# A nanobody at the strand face of SecB

An arginine closes the chain of the target, the protein-export chaperone SecB from Gammaproteobacteria, and rests against the framework of a 114-residue nanobody. The rest of the site spreads over neighbouring strands, loops and helices.

Target sequence, possibly one domain of the protein: MKLKLKSTIARKLVLIPSNEVADFENKEDFGFGFSPAFPESESNTFMVIFEAKIKVENTHLLEITYDALFETDEDVNDKFKESCFPEVNAPAIAFPYMRAFISTFLLNAGYEPIMLPSINFSALYNDR

Starting nanobody: QVQLVESGGGLVQAGGSLRLSCAASGSNSWFFRMGWYRQAPGKQRELVAAILNSGRTIYADSVKGRFTLSRDNAKNTVYLQMNSLKPEDTAVYYCNVQSIGSYWGQGTQVTVSS

Predicted starting complex, target first:
Amino acid sequence: MKLKLKSTIARKLVLIPSNEVADFENKEDFGFGFSPAFPESESNTFMVIFEAKIKVENTHLLEITYDALFETDEDVNDKFKESCFPEVNAPAIAFPYMRAFISTFLLNAGYEPIMLPSINFSALYNDR
Amino acid sequence: QVQLVESGGGLVQAGGSLRLSCAASGSNSWFFRMGWYRQAPGKQRELVAAILNSGRTIYADSVKGRFTLSRDNAKNTVYLQMNSLKPEDTAVYYCNVQSIGSYWGQGTQVTVSS
């Protein structure tokens, strides 16, 4: 089974002033979640959707939705959907792209860039 | 530390309905993906439905059209409406909340009799 990252898109990207965010001071500096998304029809493609929230210099919250489109060399069937590939391998491939995108975006927007930490997607999967 | 309070399980006849709820509380964490997994005896735990912070829902093929997941962001609560229940839906249902790590409820039994 081979996974090919075909494209990425920042579908939502918003900087929100901290005074517009409930309980901002008490929230952690970084959080994220993700999920695979599969087409309704038979296909050799699927997506990994990331959502993340990052505190920027204690003045803003960055919210991002980042979609990664994957192509497989075999059909995305029920066996594949239940495997670790969409929950481990695919997000592990795509996450560094989101990390780089966020760092570059913040730099270009006039902020100190933030480097997101490495994520152990195998550990997250095995916690099931 | 995240705490999860599950409710709504029970015994129901085939064709019937149940509504599960799960409220998340108690931490400085951001909540992202929330949803439900289930595990029948002798089977691996499987995703039933998940809802992203954006409101996008993801369903297992076996429950599409019968189950509806919704989310109340103000209460950090998800609801799983289960209609047209079948005996093969019998399992322990676990609430799952994704932050940086994963958090799990204690599980609630759903039993569908013929």
């Amino acid at each position: 089974m081979k996974l090919k990252l075909k494209s990425t898109i920042a579908r939502k990207l918003v900087l929100i002033p901290s005074n517009e965010v409930a309980d901002f001071e008490n929230k952690e500096d970084f959080g994220f979640g993700f999920s695979p998304a599969f087409p309704e029809s038979e296909s050799n493609t699927f997506m990994v959707i990331f959502e993340a929230k990052i505190k920027v210099e204690n003045t803003h919250l960055l919210e991002i939705t980042y979609d990664a489109l994957f192509e497989t060399d075999e059909d995305v069937n029920d066996k594949f959907k239940e495997s670790c590939f969409p929950e481990v391998n695919a997000p592990a491939i795509a996450f560094p792209y989101m990390r780089a995108f966020i760092s570059t975006f913040l730099l270009n927007a006039g902020y100190e860039p933030i480097m997101l930490p490495s994520i152990n997607f195998s550990a997250l999967y095995n916690d099931r | 530390q995240v705490q999860l309070v599950e409710s709504g399980g029970g015994l129901v006849q085939a064709g019937g309905s149940l509504r599960l709820s799960c409220a998340a509380s108690g931490s400085n964490s951001w909540f992202f993906r929330m949803g439900w997994y289930r595990q029948a005896p002798g089977k691996q735990r499987e995703l039933v439905a998940a809802i992203l912070n954006s409101g996008r829902t993801i369903y297992a093929d076996s429950v599409k059209g019968r189950f509806t997941l919704s989310r109340d962001n103000a209460k950090n609560t998800v609801y799983l409406q289960m209609n047209s229940l079948k005996p093969e839906d019998t399992a322990v249902y676990y609430c799952n909340v994704q932050s940086i790590g994963s958090y799990w409820g204690q599980g609630t039994q759903v039993t569908v009799s013929s």

The structures, and whether each swap strengthens, weakens or preserves binding, are computed rather than measured. Numbering is sequential along each chain and follows no antibody scheme. Each variant is made from the best design so far, called the reference.

## The CDR1 loop

The first variant carries N28→D in CDR1. Computed against the starting reference, the swap is positive for binding. Both asparagine and aspartate make a backbone-to-backbone hydrogen bond with target E28, so the local contact does not explain the gain. Elsewhere, binder L52 reaches target G33, binder I100 reaches target I119, and binder S99 trades its hydrogen bond with target E28 for one to the backbone of target F32. Binder W104 loses its bond to the backbone of target D127. A closer fit along the strands may be responsible. D28 is carried forward.

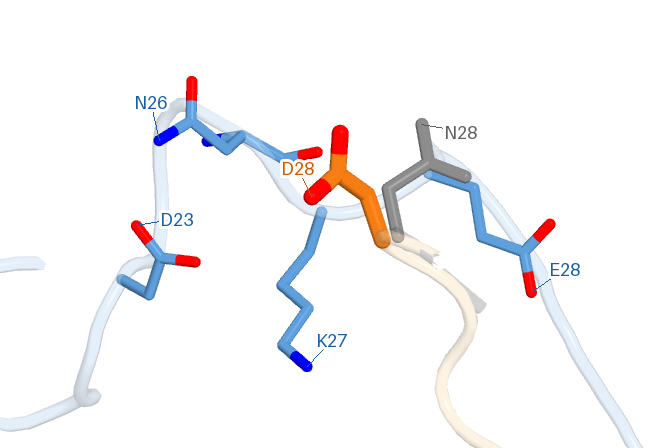
N28→D beside target D23, N26, K27 and E28, with the old side chain gray, the new one orange and target residues blue. These views use one predicted model apiece and draw its polar contacts as dashes; the text goes by what most predictions agree on, which may be fewer bonds.

The R33→Y variant, set against the reference, is predicted to be a far weaker binder. This CDR1 arginine donates a hydrogen bond to the backbone of target F34 and forms a salt bridge with target E87. The variant cannot be placed reliably, so its contacts are unknown, but a neutral ring has no way to replace the charge pair.

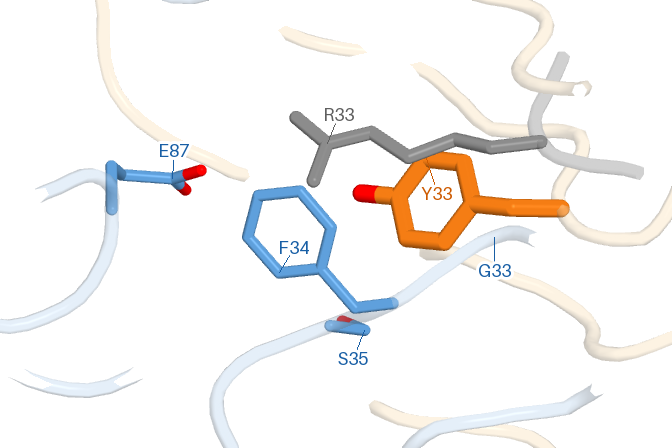
R33→Y with target G33, F34, S35 and E87.

If W30→S were made in CDR1, binding would be expected to suffer severely. The tryptophan lies against target V21, K27, E28, K53 and L61 and hydrogen bonds to the backbone of that glutamate. With serine, no dependable complex emerges. An indole can cover both hydrophobic side chains and the aliphatic stems of lysines, and serine probably leaves most of this surface bare.

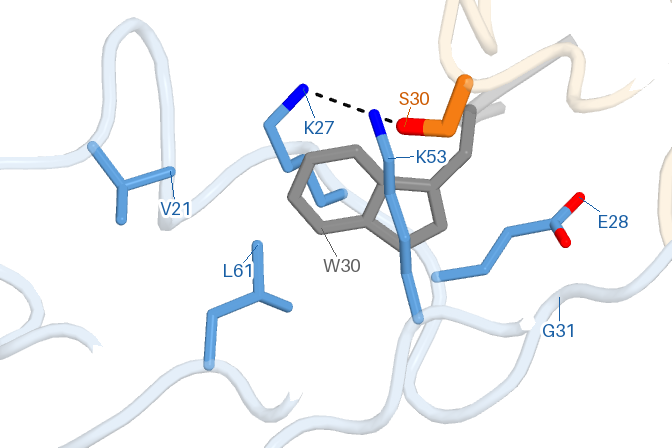
W30→S among target V21, K27, E28, K53 and L61.

## CDR2 and CDR1 along the strands

Judged against the reference, the N53→H variant has a much looser predicted hold on the target. The asparagine, in CDR2, bonds to target E51 through its own backbone. Histidine could in principle do the same, yet the variant has no trustworthy placement. The old contact does not account for the loss, though the ring may fit poorly near target E51 and K53.

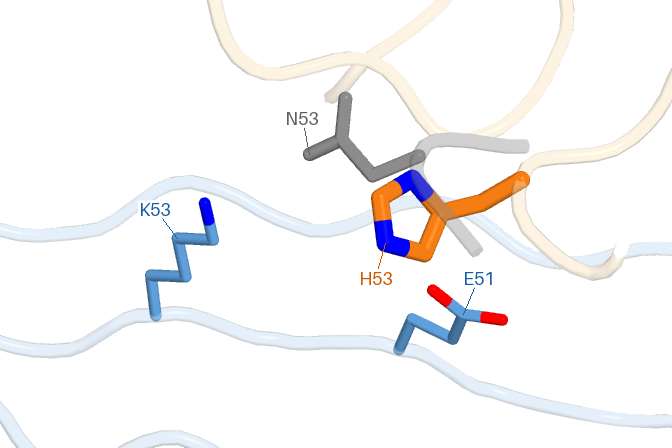
N53→H next to target E51 and K53.

Next to the reference, the R33→L variant is modelled to bind far worse. Leucine offers neither a side-chain donor for the backbone of target F34 nor a charge for target E87, and its binding geometry is unresolved. An aromatic and an aliphatic replacement now fare alike, which suggests that this position depends on the charged tip of arginine.

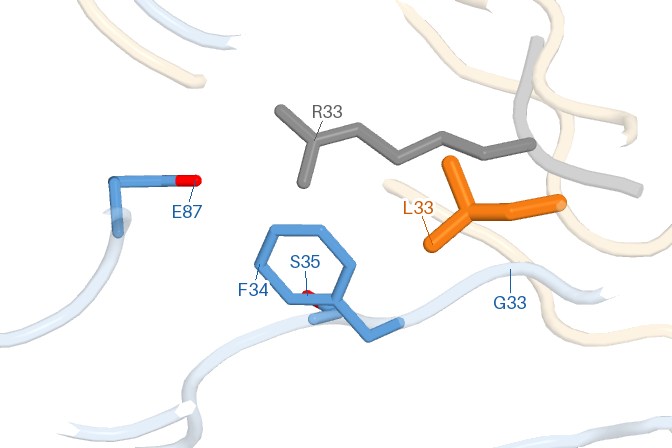
R33→L with target G33, F34, S35 and E87.

For I58→K in CDR2, the computed outcome against the reference is strongly negative for binding. Isoleucine rests on target P36, a small nonpolar contact, while the lysine variant finds no convincing fit. Target K81 is nearby, so the swap may both spoil the packing and bring positive charges together.

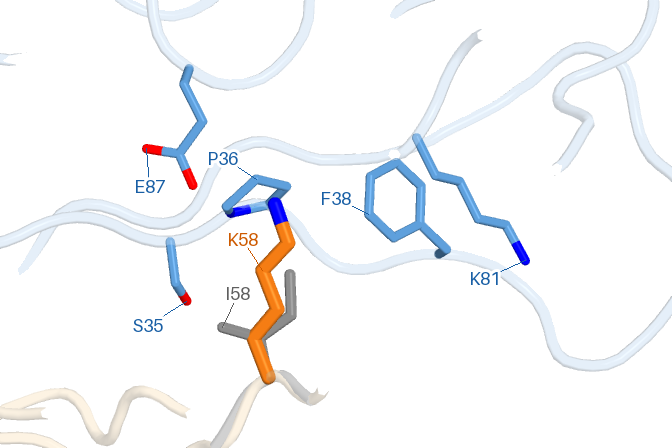
I58→K, laid onto the earlier design's pose, near target P36, F38, K81 and E87.

The D28→E variant, set against the reference, is predicted to be a roughly equivalent binder. The main-chain hydrogen bond between this CDR1 position and target E28 survives the extra methylene, as is reasonable for a contact that uses neither side chain. The reference keeps D28.

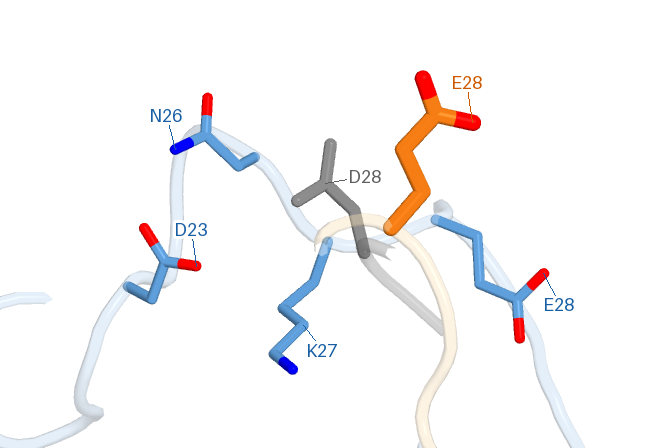
D28→E beside target D23, N26, K27 and E28.

If S54→N were made in CDR2, predicted binding would be badly compromised. Serine holds target E51 through both its backbone and its hydroxyl, whereas the asparagine variant cannot be positioned with confidence. An amide can also donate hydrogen bonds, but its donor sits farther out and may miss the carboxylate that the short hydroxyl meets.

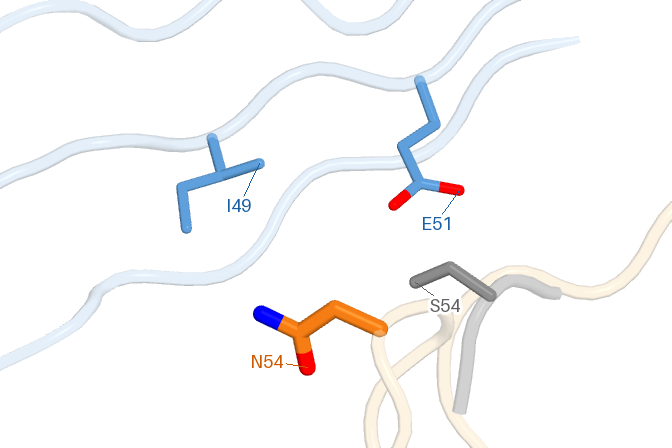
S54→N with target I49 and E51.

## Around target K27 to F34

Judged against the reference, the modelled hold of the I100→F variant is far looser. This CDR3 isoleucine nestles against target F30, F32 and I119, and the phenylalanine variant yields no reliable arrangement. An aromatic patch might seem to invite another ring, so the likely problem is shape: a broad, rigid side chain may not fit where a compact, branched one does.

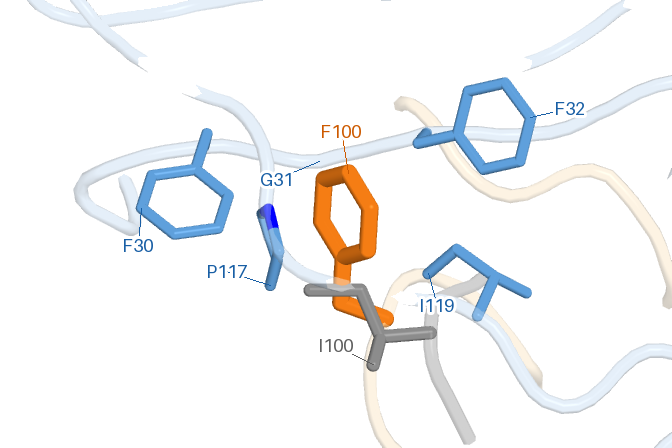
I100→F among target F30, F32, P117 and I119.

Next to the reference, the F32→Y variant is predicted to bind much worse. Binder F32, in CDR1, lies across target G31, F32 and G33 on one strand and target E51, A52 and K53 on another. The tyrosine variant's position is uncertain. Glycines let a ring approach the backbone closely, and there may be neither room nor a bonding partner for an added hydroxyl.

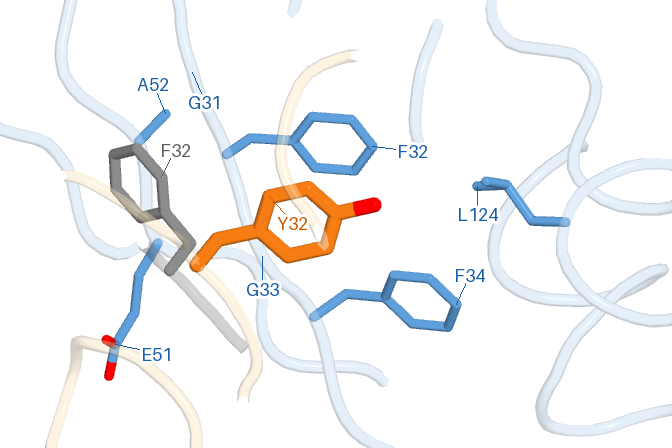
F32→Y, laid onto the earlier design's pose, with target G31, F32, G33, E51 and A52.

Computed against the reference, S29→P in CDR1 is strongly negative for binding. The serine backbone hydrogen bonds to target K27, while proline loses that bond and only grazes target E28. Next door, binder W30 loses its packing against target V21 and E28. Binder D28 gains contact with target K27 and binder W104 bonds to the backbone of target D127, evidently without making up the difference. Proline lacks an amide hydrogen and restricts the backbone, which probably distorts the loop that presents the tryptophan.

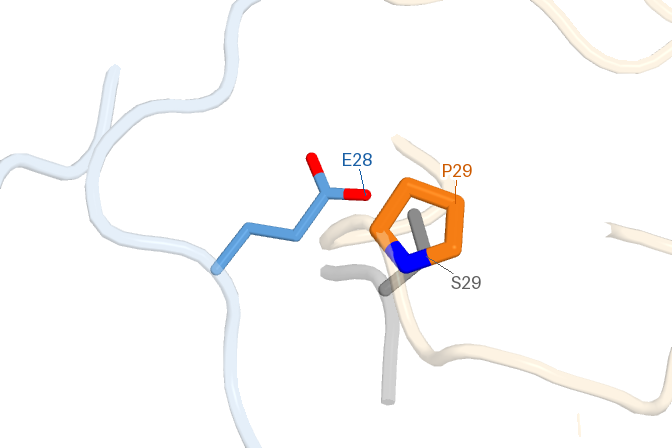
S29→P beside target E28.

## CDR2 beside target I49

The R56→Y variant, set against the reference, is predicted to be a stronger binder. The CDR2 arginine touches target I49 but sits close to the like charge of target R11. Tyrosine keeps the I49 contact and adds target A37. Binder L52 shifts from target G33 onto I49, and binder Q98 comes to rest against target F34. Relief of repulsion and better nonpolar packing plausibly both contribute, though this swap cannot separate them. Y56 joins D28 in the reference.

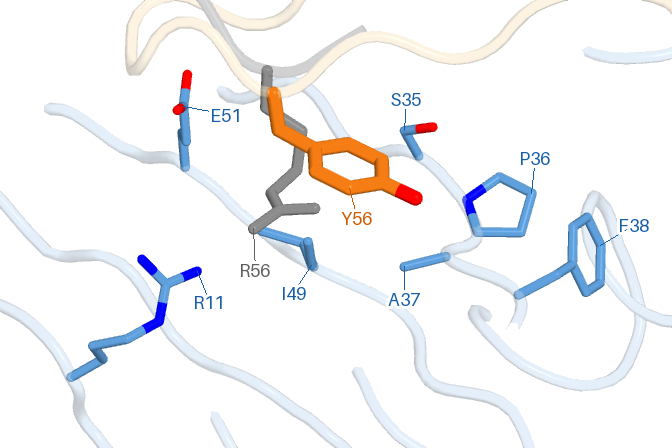
R56→Y with target R11, A37, I49 and their neighbours.

If L52→M were made in CDR2, binding would be expected to stay about the same. Leucine contacts target F34, S35, I49 and E51, and methionine keeps all but I49. Hydrogen bonds appear from binder Q98 to the backbone of target F34 and from binder S99 to target E28. These gains and losses may cancel, and L52 stays.

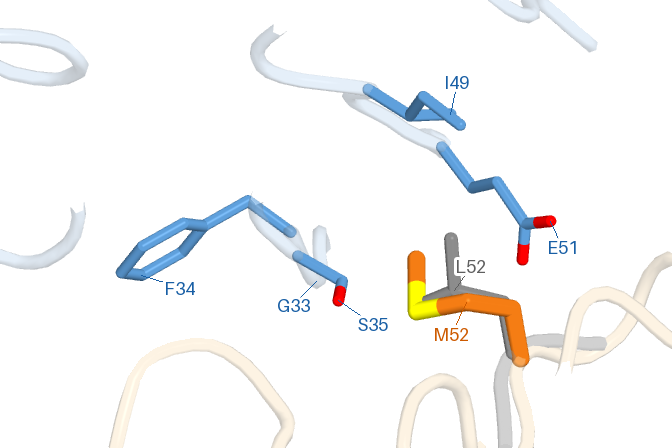
L52→M against target F34, S35, I49 and E51.

## CDR1 and CDR3 near target E28

Judged against the reference, the D28→N variant's predicted hold is neither firmer nor looser. In this reference the aspartate only brushes target N26, K27 and E28, while asparagine makes the main-chain bond with target E28. Binder I58 gains contact with target F38, and binder W104 loses its packing on target D127. Because this swap undoes the first at no evident cost, the earlier advantage of aspartate seems to depend on context. D28 is retained.

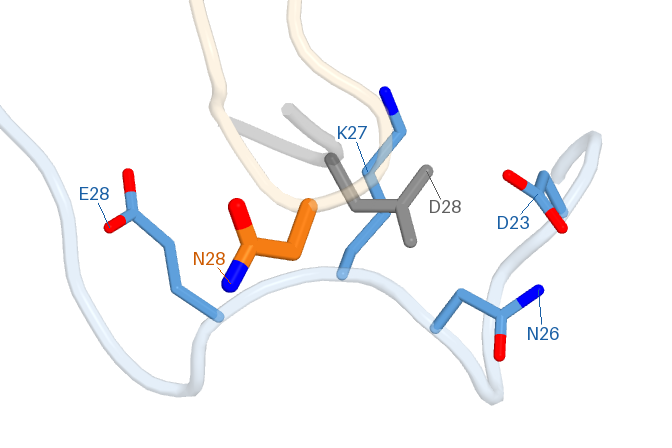
D28→N beside target D23, N26, K27 and E28.

Next to the reference, the S99→Y variant is computed to bind far worse. The small CDR3 serine sits lightly among target E28, G31, F32 and L124. Tyrosine presses on target E28, and binder W30 loses both its packing and its backbone hydrogen bond with that residue. Binder D28 also ends up near the same glutamate's negative charge. The ring appears to win its own contact by disturbing those of CDR1.

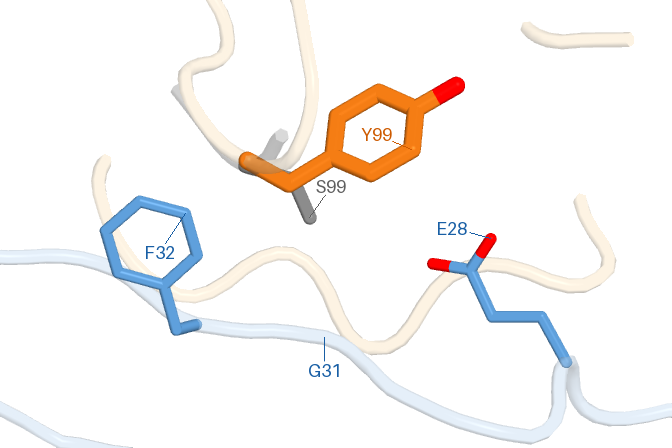
S99→Y with target E28, G31 and F32.

For D28→S, the computed outcome against the reference is flat for binding. Serine replaces the aspartate's glancing contacts with the main-chain bond to target E28, and binder W104 slips off target D127. Every side chain tried here can support that bond, which points to a mostly backbone role. The reference is unchanged.

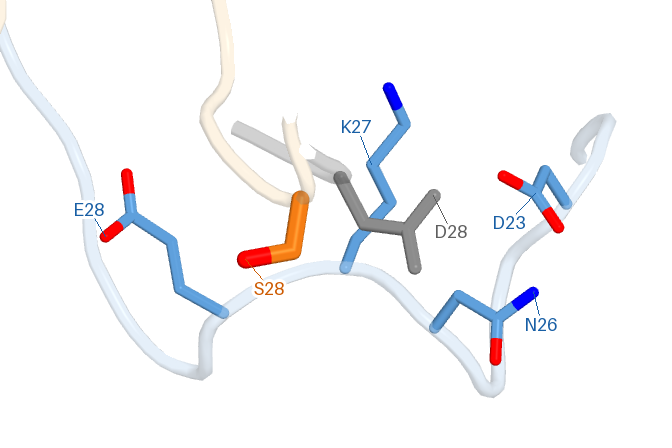
D28→S beside target D23, N26, K27 and E28.

## CDR2 at target E51 and K53

The N53→E variant, set against the reference, is predicted to be a stronger binder. Glutamate keeps the backbone hydrogen bond to target E51 and adds a salt bridge with target K53. It also brings a negative charge near target E51, a cost that the new pairing apparently outweighs. Unlike the histidine tried earlier, it has both a flexible reach and a charge complementary to the lysine. E53 is carried forward.

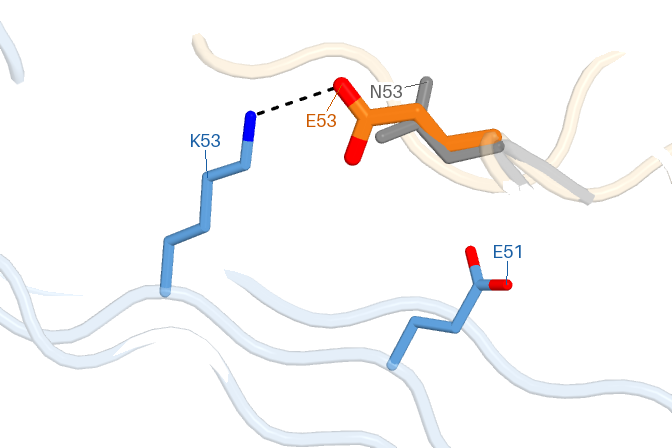
N53→E next to target E51 and K53.

If S54→F were made, modelled binding would be compromised. Phenylalanine keeps the backbone bond to target E51 and spreads over target K12, E51, K53 and E63, but the hydroxyl's bond is gone. Binder W104 gains a bond to the backbone of target D127, and binder E53 no longer sits near the charge of target E51. Even so, a nonpolar ring on charged residues seems a poor trade. Both swaps here suggest that the hydroxyl matters, although the contacts do not explain why asparagine costs more. S54 stays.

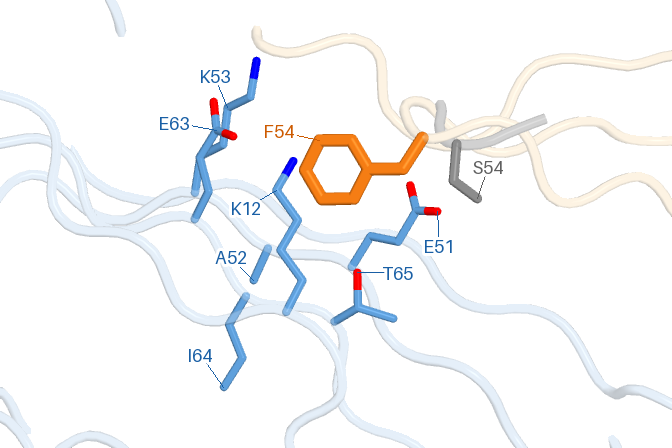
S54→F among target K12, E51, K53 and E63.

## The whole interface

The best design combines N28→D, R56→Y and N53→E. It is predicted to bind far better than the starting nanobody, and its interface is modelled with confidence.

Final nanobody: QVQLVESGGGLVQAGGSLRLSCAASGSDSWFFRMGWYRQAPGKQRELVAAILESGYTIYADSVKGRFTLSRDNAKNTVYLQMNSLKPEDTAVYYCNVQSIGSYWGQGTQVTVSS

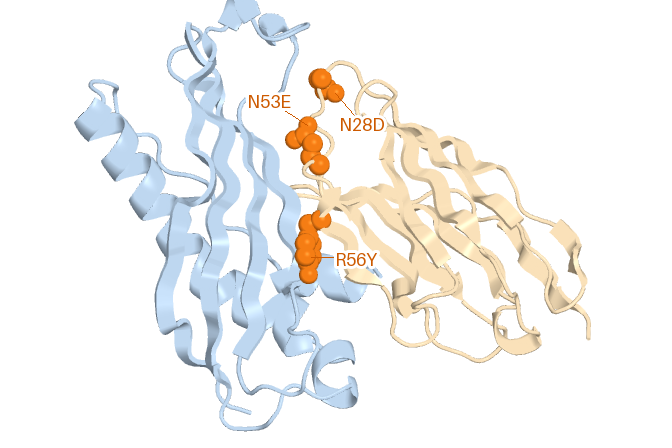
The whole final complex, with the target pale blue, the binder pale orange and the side chains that differ from the start as orange spheres.

The predictions favor a closely fitted nonpolar centre. On the binder, that means tryptophan at 30 against target V21, L61 and the neighbouring lysines, phenylalanine at 32 over the strand glycines, and isoleucine at 100 against target F30, F32 and I119. Binder position 52 accepts leucine or methionine, and position 58 does much better with isoleucine than with lysine.

Around that centre, they favor side chains matched to the local charge: arginine at binder position 33 for target E87, glutamate at 53 for target K53, serine at 54 for target E51, and a neutral tyrosine at 56 near target R11. Binder position 28 is permissive among the polar residues tried. Framework residues Y37, R45 and W104 gather around target R128, but no swap tests their contribution.

The predictions argue against shrinking binder W30, removing the charge at 33, placing proline at 29 or histidine at 53, putting positive charge at 56 or 58, and enlarging the side chains at 32, 54, 99 or 100. They favor keeping the fitted centre intact and improving the charge match along CDR2.